# Reading a nanobody interface, swap by swap

An arginine on a helix, with a valine and two glutamates nearby, marks this site on a bacterial HTH crp-type domain-containing protein. The binder is a nanobody whose three loops, CDR1 to CDR3, rise from a supporting framework. Every structure and binding effect here is computed, and none is measured in a laboratory.

Target sequence: MENLSSKEISARLSEYLLSESQEQCLNTHIDLKISKSQLACMLGTVPETLSRTFTKLSKYNLIRVEGRKIVLLNKVRLAELAETGRILS

Starting nanobody: QVQLQESGGGLVQAGGSLRLSCAASGSTSRVGAVGWYRQAPGKQRELVAVITGRIIYYADSVKGRFTISRDNAKNTVYLQMDSLRPEDTAVYYCNANDRYDITADYWGQGTQVTVSS

Numbering is sequential along each chain, with no antibody scheme. Swaps always change the binder, and each candidate is compared with the working design, the best so far.

## A33L/V50I

Does A33L/V50I strengthen or weaken the complex?

Prediction: It weakens it. Binder A33 in CDR1 and V50 in CDR2 both rest against target V76, and A33 also meets target E80. The candidate cannot be placed reliably. Both swaps stay hydrophobic but add bulk, so crowding is a plausible cause.

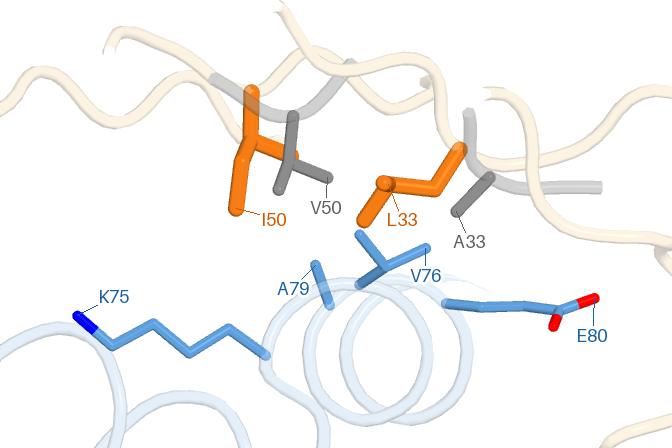
A33L/V50I is shown with old side chains in gray, new ones in orange, and target K75, V76, A79 and E80 in blue. Each close-up shows one of several predicted models, with close polar atoms joined by dashes; the discussion ignores those that don't recur across predictions.

## G32Y/V34T

Does G32Y/V34T strengthen binding?

Prediction: No, binding stays about the same, and neither swap is kept. In CDR1, G32 only grazes target E80, whereas tyrosine lies against target E80, E83 and T84 and hydrogen-bonds to E83. Position 34 hardly reaches target V76 either way. Binder A33, I102 and A104 lose backbone hydrogen bonds, which may cancel the gains.

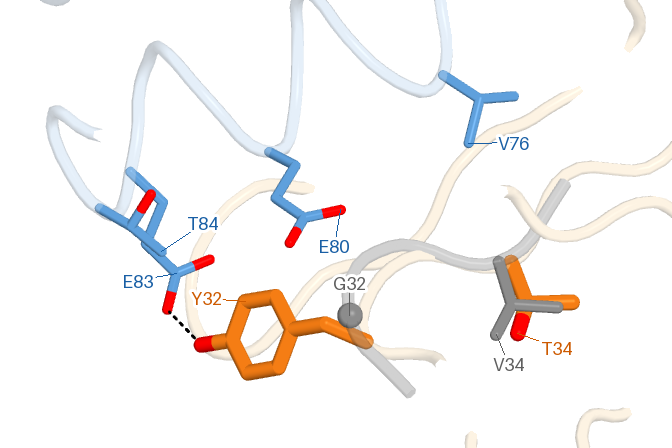
G32Y/V34T appears with target V76, E80, E83 and T84.

## A33I/R99N

How does A33I/R99N bind compared with the working design?

Prediction: It binds more weakly. Isoleucine adds branched bulk where alanine meets target V76, while asparagine removes the charge behind CDR3's salt bridge to target E80. No dependable structure emerges, and either swap could be responsible.

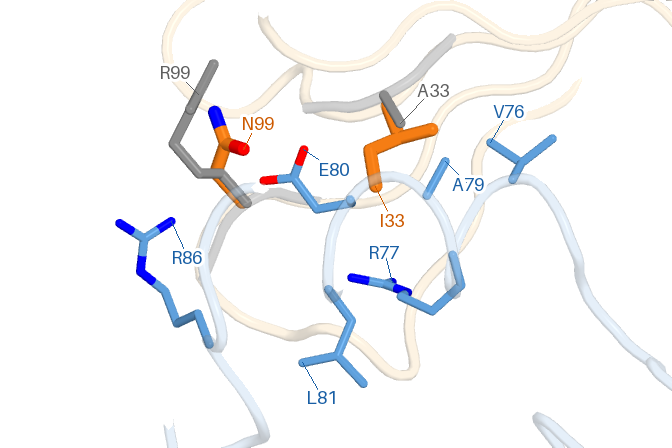
A33I/R99N is laid onto the earlier design's pose near target V76, E80 and R86.

## R54S/R99N

What does R54S/R99N do to affinity?

Prediction: It lowers it. Binder R54 in CDR2 forms a salt bridge with target E15, as binder R99 does with target E80. Short, neutral replacements cannot pair charges this way, though the candidate's uncertain placement leaves the cause open.

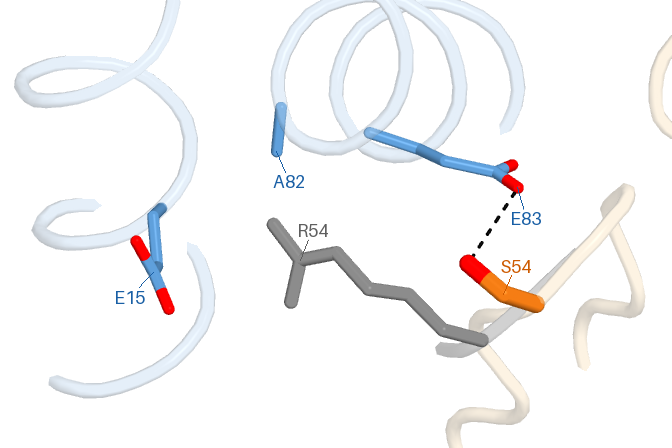
R54S appears with target E15, A82 and E83.

## R99D

Would R99D strengthen the binder's grip?

Prediction: No, it weakens the grip. Binder R99 pairs with target E80 but also sits near the like charge of target R86. The aspartate's contacts are unresolved. Losing attraction to E80 may outweigh any relief near R86, which also fits both R99N candidates.

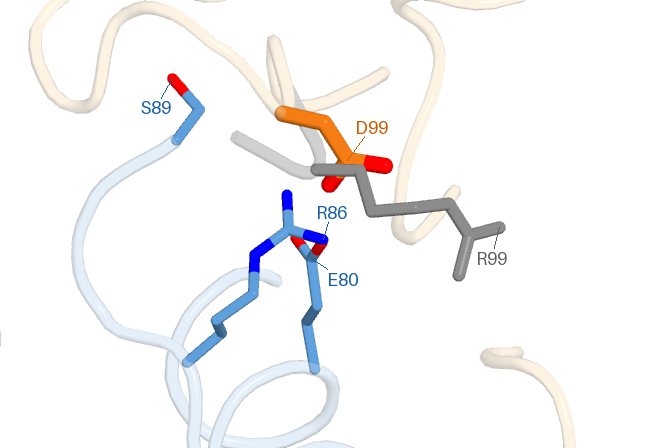
R99D appears with target E80, R86 and S89.

## G53T/Y57R

If G53T/Y57R were the only difference, would binding remain the same?

Prediction: No, it would decrease. In CDR2, the G53 backbone hydrogen-bonds to target E83, and Y57 leans on target Q22 and K75. Threonine may restrict the loop, or arginine may repel K75, but no trustworthy pose tests either idea.

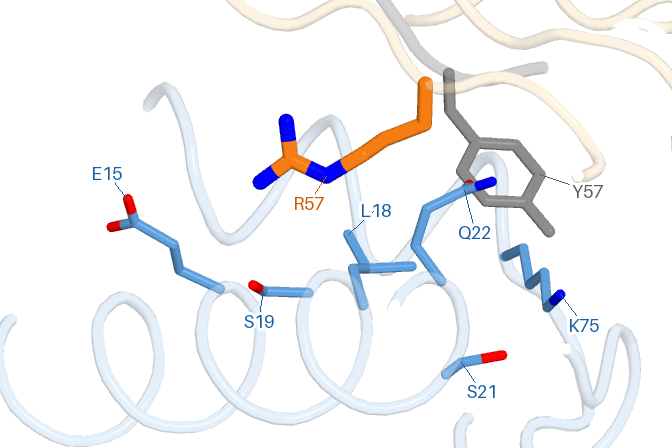
Y57R appears with target L18, Q22 and K75.

## V50W

Does V50W strengthen or weaken the complex?

Prediction: It weakens it. Binder V50 meets target V76 directly, and the tryptophan version has no clear placement. Together with the V50I candidate, this suggests little room for anything larger than valine.

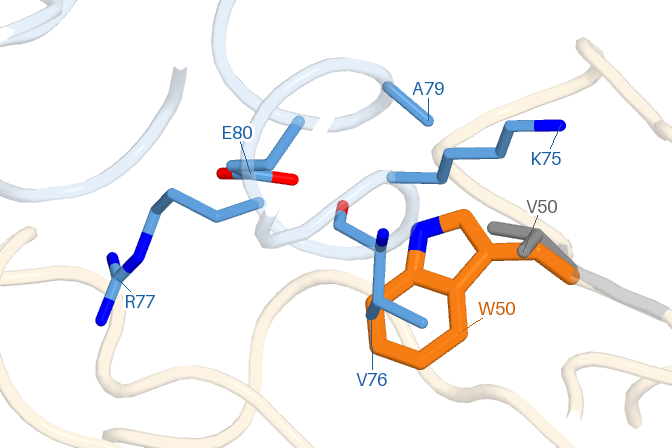
V50W is laid onto the earlier design's pose near target K75, V76 and A79.

## N97R

Does N97R strengthen binding?

Prediction: No, binding gets weaker. N97 in CDR3 sits against target R77. The new arrangement is uncertain, but a long, positive side chain here could both crowd and repel that arginine.

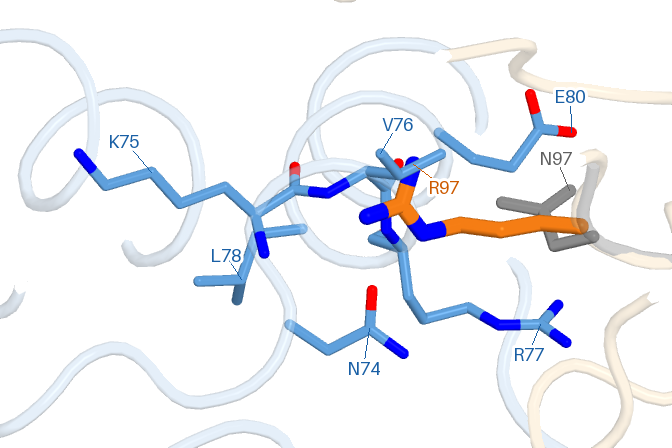
N97R is laid onto the earlier design's pose near target V76, R77 and E80.

## A33H/N97A

How does A33H/N97A bind compared with the working design?

Prediction: It binds less tightly. Histidine puts a ring where binder A33 meets target V76 and E80, while N97A trims a side chain touching target R77. The new contacts cannot be assigned. Every candidate that enlarges position 33 fares worse, though each carries a second swap.

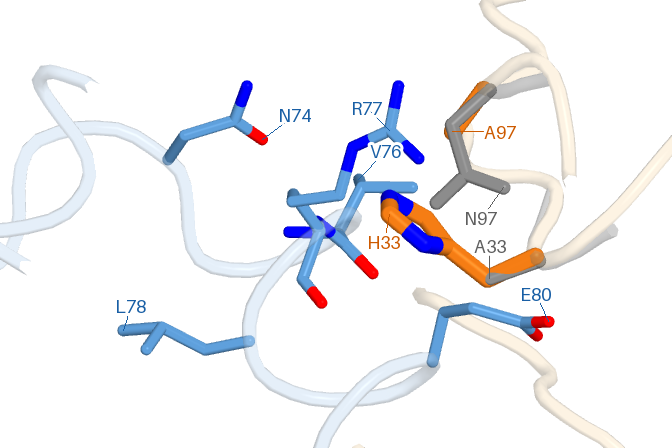
A33H/N97A is laid onto the earlier design's pose near target V76, R77 and E80.

## T52I/D98L

What does T52I/D98L do to affinity?

Prediction: It lowers it. T52 in CDR2 touches target A79 and hydrogen-bonds to target E83, while D98 in CDR3 makes a backbone hydrogen bond to target R77. Extra bulk at 52 or lost negative charge at 98 might hurt, but the modelled complex is too uncertain to say.

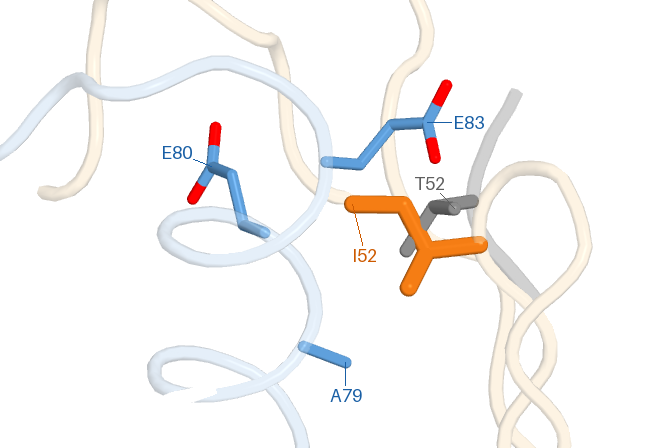
T52I appears with target A79, E80 and E83.

## G35A/Y58D

Would G35A/Y58D strengthen the grip?

Prediction: No, binding stays roughly level, so the starting nanobody remains the working design. Alanine at CDR1 position 35 turns a glancing contact with target V76 into packing, but binder A33 loses its contact there, perhaps an even trade. CDR2 position 58 only brushes target Q22 with either side chain.

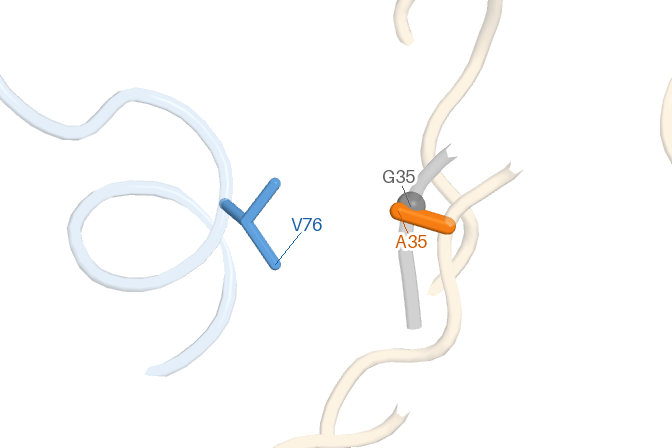
G35A appears with target V76.

## Y57L

If Y57L were the only difference, would binding remain the same?

Prediction: No, it would increase greatly, and this candidate becomes the working design. Leucine gives up tyrosine's packing and hydrogen bond with target K75, stays against target Q22 and reaches target L18. Binder Y58 gains a backbone hydrogen bond to Q22. A compact hydrophobic side chain probably suits L18 and lets CDR2 settle in a way that tyrosine or arginine does not.

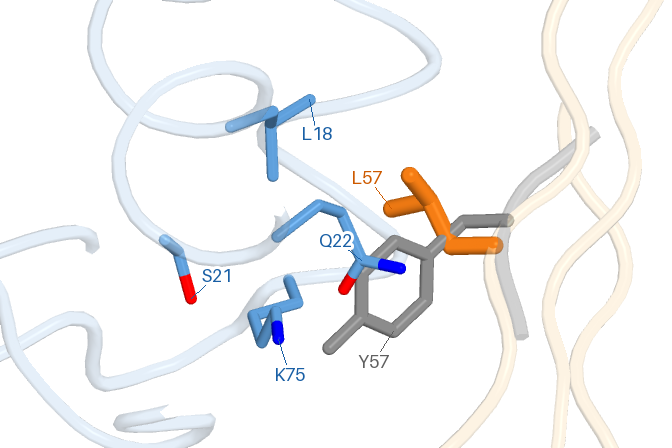
Y57L appears with target L18, S21, Q22 and K75.

## T52A/A104I

Does T52A/A104I strengthen or weaken the complex?

Prediction: It strengthens it, and both swaps carry forward. Binder A52 still touches target A79 but lacks threonine's hydrogen bond to target E83. CDR3 position 104 keeps its backbone hydrogen bond to target R77.

Elsewhere, binder R54 moves its salt bridge from target E15 to E83, binder G53 and R54 lose hydrogen bonds, and binder R99 gains a backbone hydrogen bond to target R86. The benefit may lie in this rearrangement, and neither swap can take sole credit.

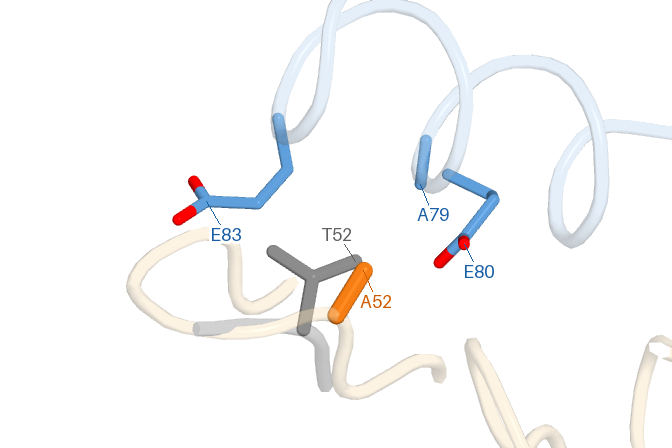
T52A appears with target A79, E80 and E83.

## D101W/D105W

Does D101W/D105W strengthen binding?

Prediction: No, binding gets much weaker. In CDR3, D105 forms a salt bridge with target R77, which D101 only skims. The candidate finds no convincing position. Bulky, neutral rings probably deprive R77 of its charge partner and may crowd the loop.

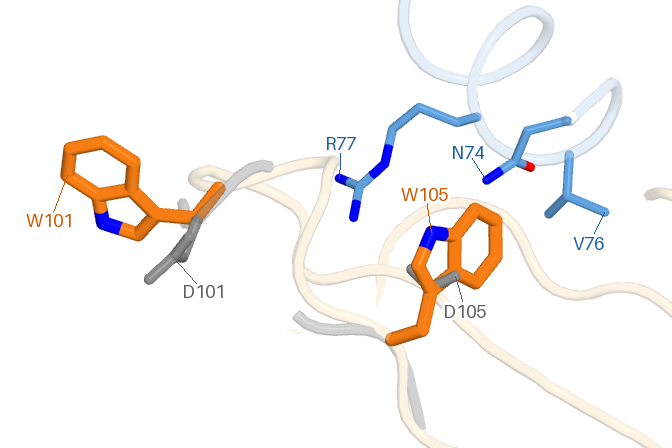
D101W/D105W is laid onto the earlier design's pose near target N74, V76 and R77.

## V34L/G35R

How does V34L/G35R bind compared with the working design?

Prediction: It binds far more weakly. Both original CDR1 residues lightly touch target V76, and their replacements cannot be located with confidence. Since the G35A candidate holds steady, arginine's size and charge are suspects, although V34L may contribute.

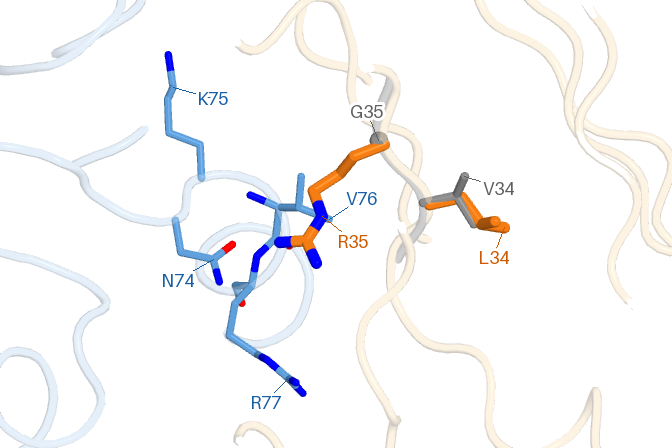
V34L/G35R is laid onto the earlier design's pose near target K75, V76 and R77.

## I102D

What does I102D do to affinity?

Prediction: It lowers it. I102 in CDR3 nestles against target Y60 and R77. Aspartate loses that packing, keeps the backbone hydrogen bond to R77, and adds a salt bridge to target R86 and hydrogen bonds to target S89. These polar links apparently fail to repay the lost hydrophobic contact, perhaps because water competes for them.

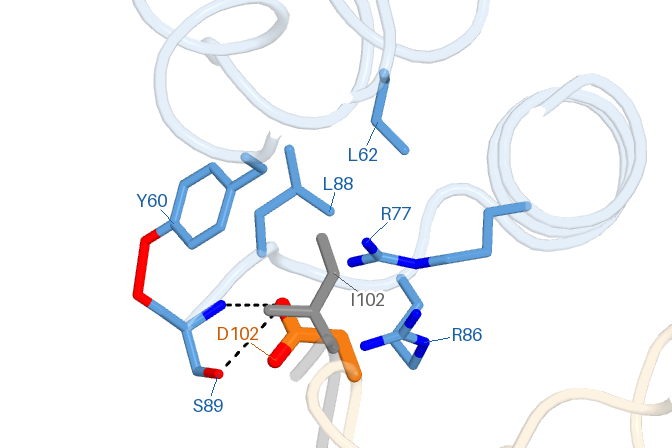
I102D appears with target Y60, R77, R86 and S89.

## R54K/N97A

Would R54K/N97A strengthen the grip?

Prediction: Yes, it strengthens binding, and both swaps are kept. Binder K54 scarcely reaches target E83, losing the salt bridge, while binder A97 touches target E80 as well as R77. Binder A33, D101 and I102 gain packing against target A79, L88 and E80, respectively, though some contacts go, including that of I102 with target Y60.

A small residue at 97 may allow a closer fit. That would point to histidine as the trouble in A33H/N97A, but no candidate isolates N97A.

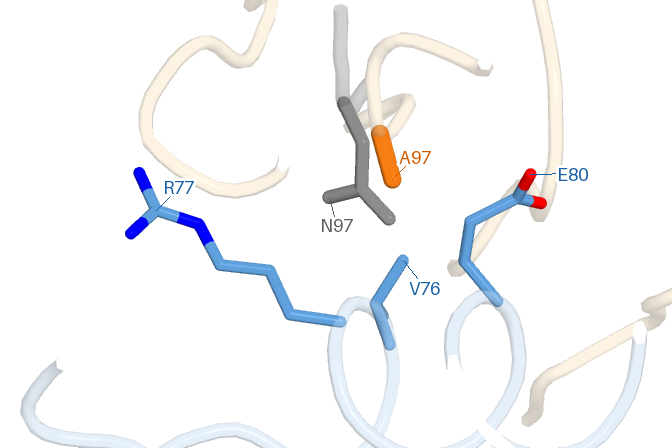
N97A appears with target V76, R77 and E80.

## T52A/R54K/Y57L/N97A/A104I

These swaps together give the best design overall, predicted to bind far better than the start, with a confidently modelled interface.

Final nanobody: QVQLQESGGGLVQAGGSLRLSCAASGSTSRVGAVGWYRQAPGKQRELVAVIAGKIILYADSVKGRFTISRDNAKNTVYLQMDSLRPEDTAVYYCNAADRYDITIDYWGQGTQVTVSS

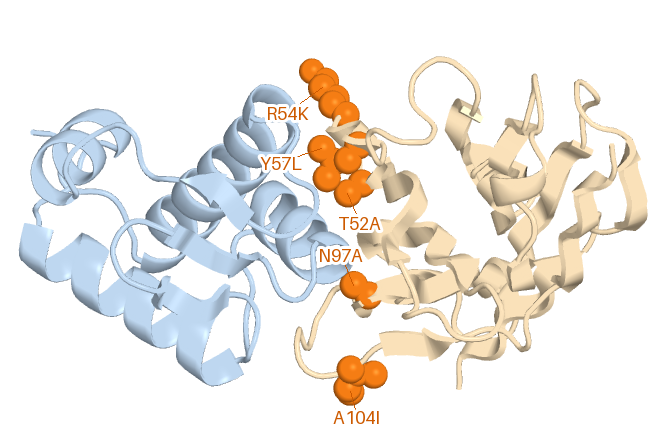
The whole final complex shows the target in pale blue, the binder in pale orange and the side chains that differ from the start as orange spheres.

## What this target wants from a binder

The predictions favor aliphatic side chains at two binder positions: leucine at 57, against target L18 and Q22, and isoleucine at 102, against target R77, E80 and I87. Single swaps support both.

Along the target helix from V76 to E80, they favor small binder residues: A33, V50, A52 and A97, with glycine or alanine at 35. Much of this evidence comes from paired swaps. Binder framework residues Y37 and L47 add packing against target V76 and K75.

They also favor keeping binder D105 as the charge partner of target R77, and binder R99, although its salt bridge to target E80 is absent from the final model.

For predicted affinity, avoid bulk facing target V76, added positive charge beside target R77, and trading the hydrophobic packing at binder position 102 for polar bonds.